Student: What surface of the target does this binder cover?

Tutor: The target is the archaeal probable transcription termination protein NusA. The 63-residue minibinder pairs a strand with a strand near NusA's N-terminus, lays a helix against the largely nonpolar face of the helix that follows, and reaches nearby loops. All structures and binding outcomes here are computational estimates, and none has been measured.

Student: These are the sequences.

Target: MARVRLSMEDMALIASFDRITGASAVDVVRDDDGERIIFVVRAKQLGKAIGRGGANVKAAADAFGRTIDVVEMAETAEEFVKSALAPARVEDVKIIVHRDGNRVASVTVKTEDRGIAIGRDGRNVARARMLARRHFDLSNVVIA

Starting binder: MIEEIVEELSALLRDEFGLPFEVEFDPKRKQFTLTFLDFDPKISSEQILKMYRIMQEYAKLLQ

Structure prediction before any mutation:
């Protein structure tokens, strides 16, 4: 049961992001330290959100005064986890249901992209875990 | 009463958008929050903007 909470401030950010980039964001989250804003955009909107040479996402970053991450929404947990770990090249995602009812994504990435998938200080995989919990009720995302 | 305004806003948003959500009001911030109970990945930013504008009008009633 995916529960997404949006304040009026969140909705204002989504509206501004749409105006700046032309992409349709459906969710927004701030990370723990407030340095990064993460927009979840509709499927097939990632290219528009980023723009040619990153121009659109850079304009959003300038407007908000924050680092901007963009993640593409998907209809399945497997595809969403793959999107959330971009730009790491994901080879496989398995959803494992444990006996306690927890659902965990086990992710195989290209060997050379393991560092990208984890990110500095684990920030990329932490982002993926938070978004997967938020949108697909996954308890964890593990890079195999 | 805040509760009556929250219920009226909730009913309006459910009628207009047909999505299951809960509405809360934060009296300190004078703002509403929506929690989508079954988030639809096909929702658009245009729909979110419409929700936001309606919520802004209702928030004015509680200023």
């Amino acid at each position: 049961m995916a529960r997404v909470r949006l304040s009026m401030e969140d909705m204002a950010l989504i509206a501004s992001f749409d105006r700046i980039t032309g992409a349709s964001a459906v969710d927004v989250v701030r990370d723990d330290d407030g340095e990064r804003i993460i927009f979840v955009v509709r499927a097939k909107q990632l290219g528009k959100a980023i723009g040619r040479g990153g121009a659109n996402v850079k304009a959003a970053a300038d407007a908000f005064g924050r680092t901007i991450d963009v993640v593409e929404m998907a209809e399945t947990a497997e595809e969403f986890v793959k999107s959330a770990l971009a730009p790491a090249r994901v080879e496989d995602v398995k959803i494992i249901v444990h006996r306690d009812g927890n659902r965990v994504a086990s992710v195989t990435v290209k060997t050379e992209d393991r560092g990208i998938a984890i990110g500095r200080d684990g920030r990329n995989v932490a982002r993926a875990r938070m978004l997967a919990r938020r949108h697909f009720d996954l308890s964890n995302v593990v890079i195999a | 009463m805040i509760e009556e305004i929250v219920e009226e806003l909730s009913a309006l948003l459910r009628d207009e958008f047909g999505l299951p959500f809960e509405v809360e009001f934060d009296p300190k911030r004078k703002q509403f929050t929506l929690t989508f109970l079954d988030f639809d990945p096909k929702i658009s930013s245009e729909q979110i903007l419409k929700m936001y504008r309606i919520m802004q009008e209702y928030a004015k009633l509680l200023q």

What happens with Leu34 to Met, in the binder's second strand?

Tutor: It ranks about the same, so the starting design remains the running best. Either residue makes a backbone hydrogen bond with target Leu6 and rests against target Met11, so methionine appears to do the same nonpolar job.

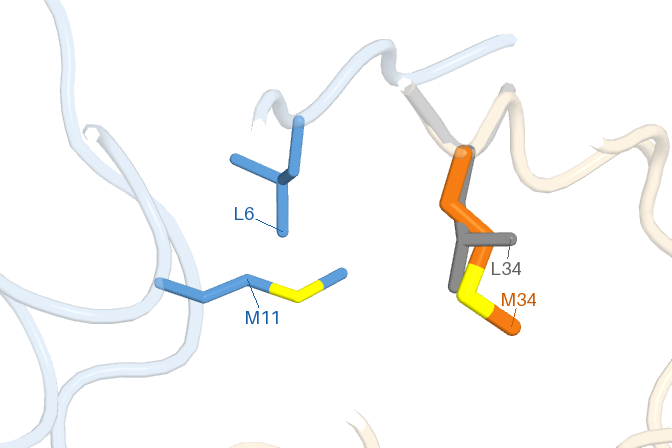
Leu34 to Met beside target Leu6 and Met11, with the old side chain gray, the new one orange and target residues blue. These views use one predicted model apiece and draw its polar contacts as dashes; the discussion ignores those that don't recur across predictions.

Student: What about Thr33 to Ile with Ser44 to Lys?

Tutor: This variant ranks higher and becomes the running best. Like threonine, Ile33 lies against target Arg5 and Ser7, keeping a branched shape suited to a strand while adding nonpolar surface. Binder Lys44, in a loop, only grazes target Arg42. Neither mutation can be credited alone.

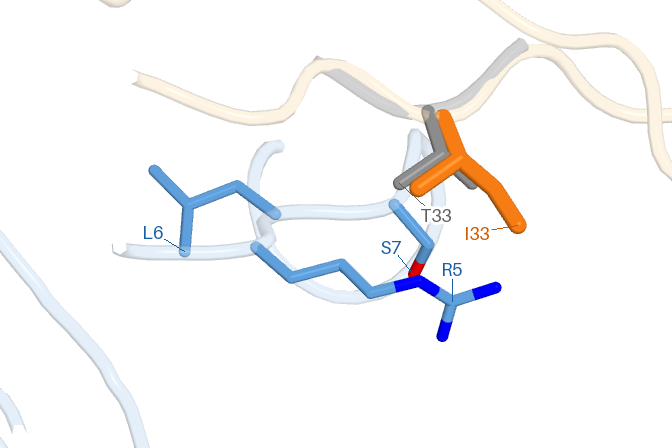
Thr33 to Ile beside target Arg5, Leu6 and Ser7.

Student: And Phe36 to Tyr, in the second strand?

Tutor: That is predicted to destabilize the complex, so phenylalanine stays. Tyrosine keeps the backbone bond to target Val4 and touches target Val4 and Leu6, but binder Phe39 loses its backbone bond to target Ala2. The added hydroxyl may fit poorly in these nonpolar surroundings.

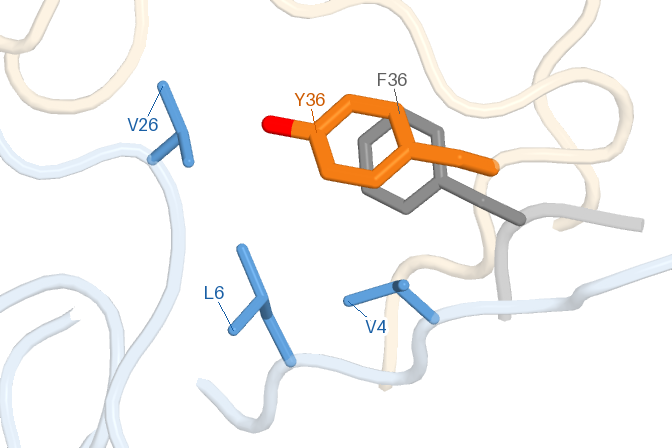
Phe36 to Tyr beside target Val4, Leu6 and Val26.

Student: How do Lys42 to Pro and Tyr52 to His fare together?

Tutor: They rank far lower and are dropped. Proline removes the binder loop's salt bridge to target Glu75. In the binder's second helix, histidine keeps tyrosine's contacts with target Met8 and Ala12 but loses target Met11. A constrained loop, a more polar ring on a nonpolar patch, or both could be responsible.

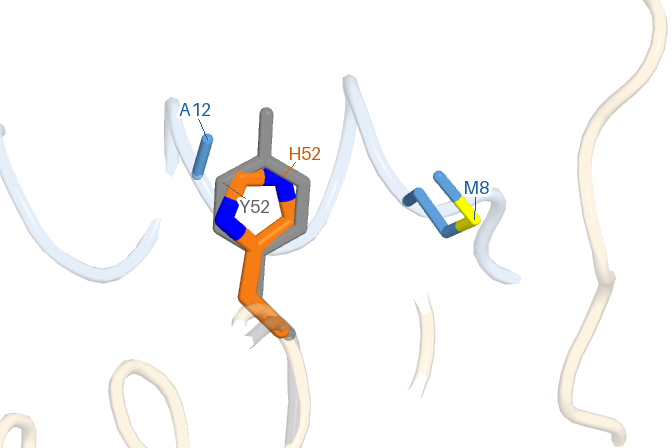
Tyr52 to His near target Met8 and Ala12, with the old binder laid onto the new pose.

Student: What of Leu37 to Pro with Ser45 to Ala?

Tutor: By the model, this variant is far less likely to bind, and neither mutation is kept. Alanine still touches target Ser24 but lacks the hydroxyl that hydrogen-bonds to target Asp18. Binder loop position 37 hardly meets the target either way, though proline could strain the backbone there.

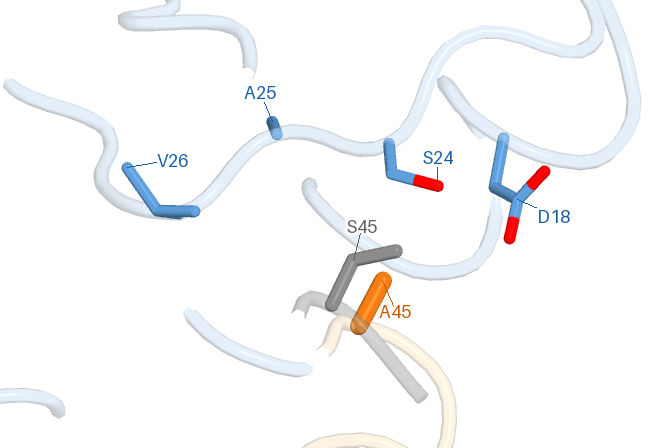
Ser45 to Ala beside target Asp18, Ser24, Ala25 and Val26.

Student: And Glu22 to Arg with Glu24 to His, in the first strand?

Tutor: The pair ranks lower, so both glutamates stay. Binder Glu24 forms a salt bridge with target Arg5, and Glu22 brushes target Arg3, whereas neither replacement holds a consistent contact. Negative charge probably suits these arginines better.

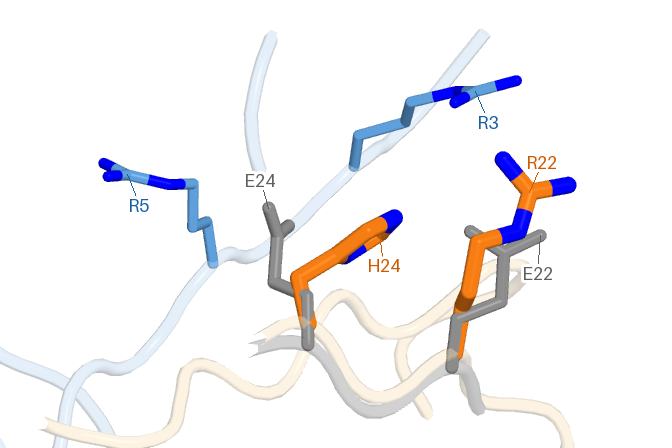
Glu22 to Arg and Glu24 to His near target Arg3 and Arg5.

Student: What does Tyr52 to Leu do?

Tutor: It is predicted to stabilize the complex and joins the running best. Leucine meets the same target residues as tyrosine: Met8, Met11 and Ala12. Elsewhere, binder Phe36 reaches target Met11, and binder Lys42 gains a backbone hydrogen bond to target Arg42. The smaller side chain may let this particular design settle differently.

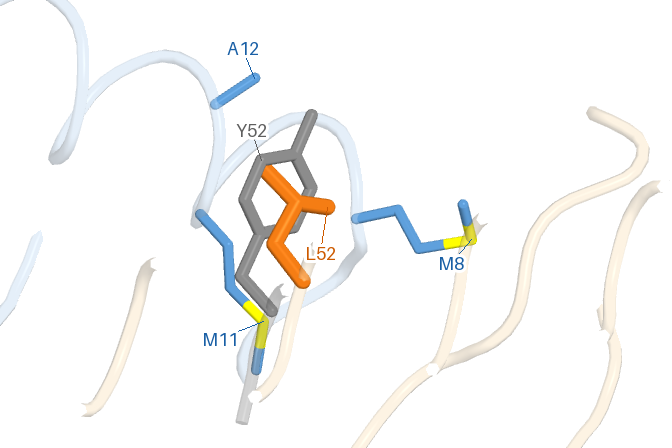
Tyr52 to Leu beside target Met8, Met11 and Ala12.

Student: How about Leu34 to Ile?

Tutor: The ranking is essentially unchanged, and leucine stays. Isoleucine keeps the backbone bond and adds packing against target Leu6, while binder Phe36 loses touch with target Leu6 and Met11. Those shifts may offset each other. Position 34 seems to accept several similarly sized nonpolar residues.

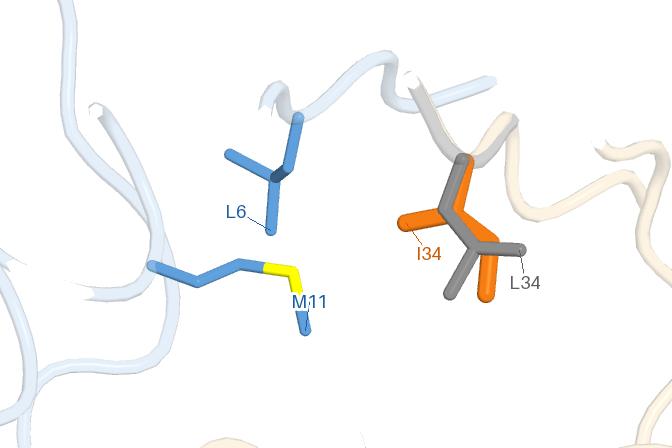
Leu34 to Ile beside target Leu6 and Met11.

Student: What follows from Phe36 to Asp with Ile48 to Met?

Tutor: The variant ranks far lower and is discarded. Aspartate loses the backbone bond to target Val4 and the packing against target Leu6 and Met11. In the binder helix, Met48 keeps target Met11 and Ile14 but loses target Val26. A charge in a nonpolar site is a plausible cause, though the two effects are not separated.

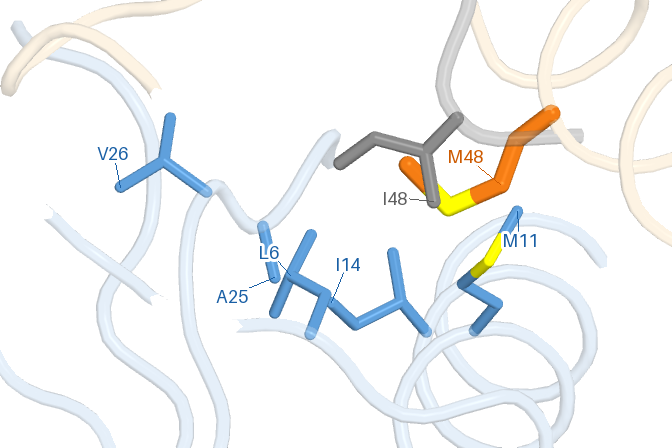
Ile48 to Met among target Leu6, Met11, Ile14, Ala25 and Val26.

Student: And Phe36 to Leu with Lys44 to Arg?

Tutor: Together they are predicted to destabilize the complex greatly, so neither is kept. Leucine preserves the backbone bond to target Val4 but no longer reaches target Leu6 or Met11. Binder Arg44 brings its positive charge close to target Arg42. Lost packing and repulsion may both contribute.

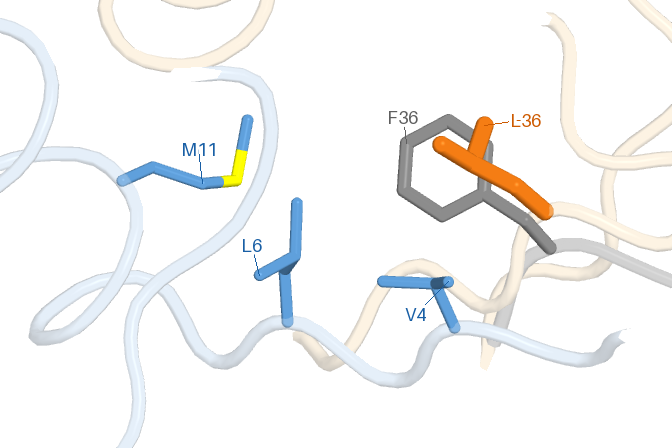
Phe36 to Leu beside target Val4, Leu6 and Met11.

Student: What about Leu49 to Ile and Gln56 to Glu, in the second helix?

Tutor: This variant is more likely to bind, by the model, and becomes the running best. Where leucine only skims target Ala15, isoleucine sits against target Ala15 and Asp18. Binder position 56 touches target Met8 with either residue. Closer packing at 49 could explain the gain, but the glutamate may also matter.

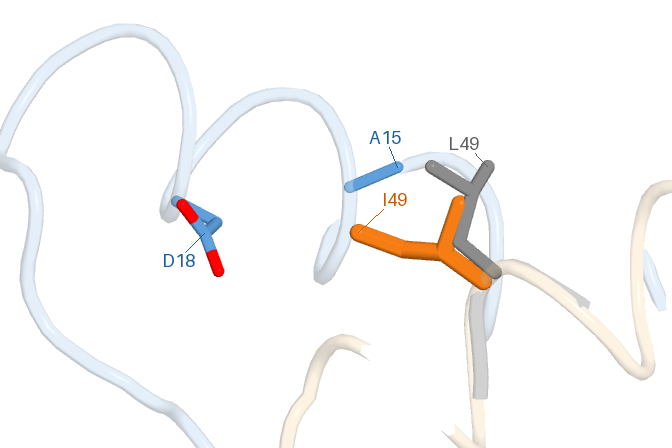
Leu49 to Ile beside target Ala15 and Asp18.

Student: How does Lys42 to Asn fare?

Tutor: It ranks level with the running best, which stays as it is. Asparagine gives up the salt bridge to target Glu75 but keeps the backbone hydrogen bond to target Arg42, suggesting that this salt bridge is dispensable.

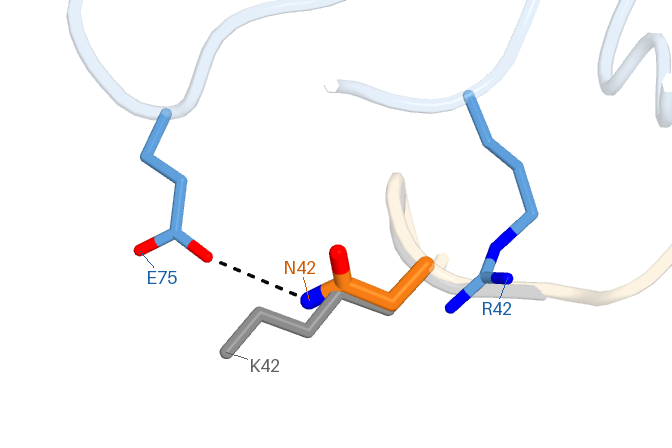
Lys42 to Asn near target Arg42 and Glu75.

Student: And Phe32 to Leu with Ala59 to Asn?

Tutor: Predicted stability hardly moves, and neither is adopted. Binder strand position 32 keeps its backbone bond to target Met8, and both new side chains still touch that methionine. The preserved contacts fit the similar ranking.

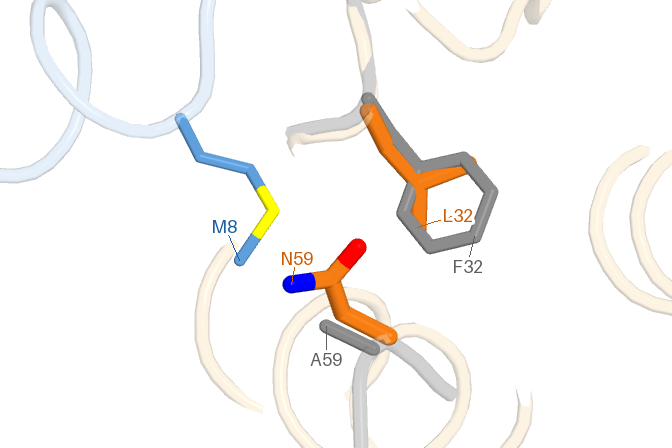
Phe32 to Leu and Ala59 to Asn around target Met8.

Student: What happens with Leu52 to Tyr and Glu56 to Lys?

Tutor: The variant is about as likely to bind, by the model, so Leu52 and Glu56 remain. Binder position 52 still meets target Met8, Met11 and Ala12, and 56 still meets target Met8. Leucine's earlier advantage may depend on its neighbours, or lysine may compensate. The contacts do not settle this.

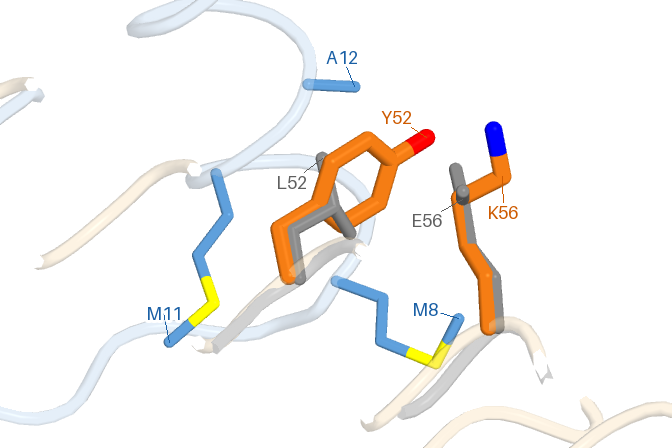
Leu52 to Tyr and Glu56 to Lys beside target Met8, Met11 and Ala12.

Student: What of Glu24 to Ile with Phe36 to Ser?

Tutor: That ranks far lower and is set aside. Isoleucine cannot form the salt bridge to target Arg5. Serine makes backbone bonds with target Arg3 and Val4 but loses the packing against target Leu6. Binder Phe39 also loses its backbone bond to target Ala2, as in every variant replacing Phe36, so that ring may help position the loop.

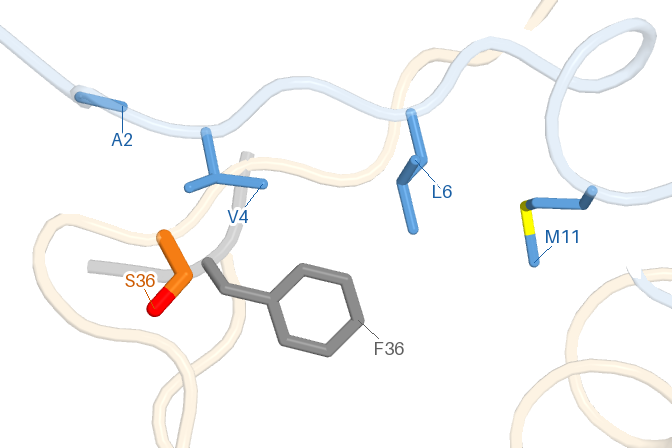
Phe36 to Ser beside target Ala2, Val4, Leu6 and Met11.

Student: And Phe21 to Val with Lys42 to Asn?

Tutor: The pair ranks higher, and both enter the running best. Asparagine again loses target Glu75 while keeping its backbone bond to target Arg42, and binder Ile43 gains one to that arginine too. Since Asn42 alone makes little difference, Val21 or the combination seems responsible. Position 21, in the binder's first strand, has no lasting target contact with either residue, so its effect is presumably indirect.

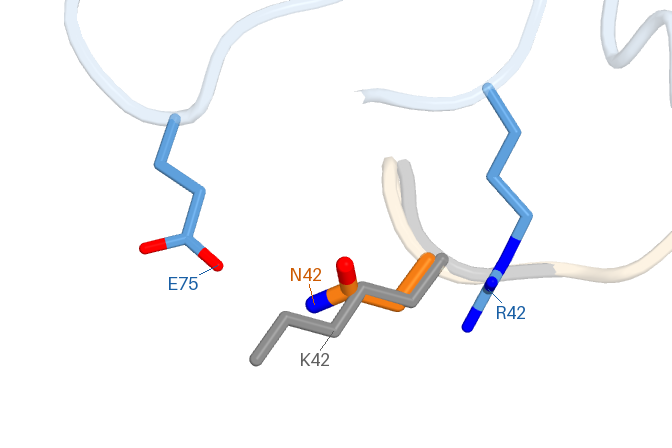
Lys42 to Asn beside target Arg42 and Glu75.

Student: Which design is best overall?

Tutor: That variant, which ranks far higher than the start and has a confidently predicted interface. It carries Phe21 to Val, Thr33 to Ile, Lys42 to Asn, Ser44 to Lys, Leu49 to Ile, Tyr52 to Leu and Gln56 to Glu.

Final binder: MIEEIVEELSALLRDEFGLPVEVEFDPKRKQFILTFLDFDPNIKSEQIIKMLRIMEEYAKLLQ

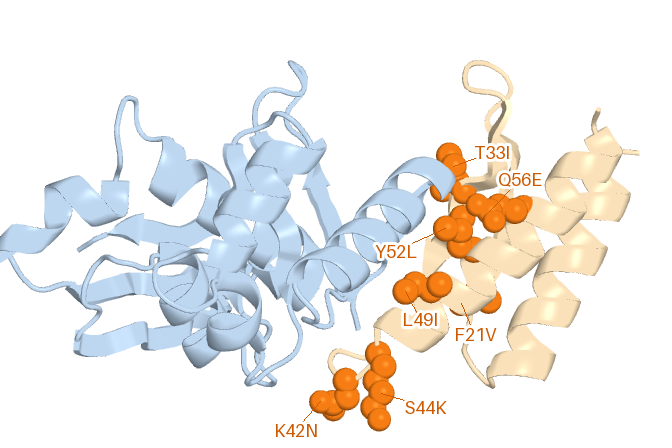
The final complex, with the target pale blue, the binder pale orange and side chains that differ from the start as orange spheres.

Student: So what does this target want from a binder?

Tutor: The predictions favor a strand whose positions 32, 34 and 36 pair with the backbone of target Met8, Leu6 and Val4. Binder position 34 accepts leucine, isoleucine or methionine, but 36 appears to need phenylalanine: every variant replacing it ranks lower, although only tyrosine is tested alone. Next to it, binder Phe39 covers target Ala2, Val4, Val26 and His135.

On the binder helix, they favor nonpolar side chains at 48, 49, 52 and 55, over the patch formed by target Met8, Met11, Ala12, Ile14 and Ala15. Around that core, they favor an acid at binder position 24 facing target Arg5, a small hydrogen-bonding residue at 45 facing target Asp18, and a loop whose backbone reaches target Arg42.

They disfavor removing the first strand's acids, putting proline at binder position 37 or 42, histidine at 52, or arginine at 44 beside target Arg42. Each of those warnings comes from paired mutations, so the cost of any single change remains uncertain.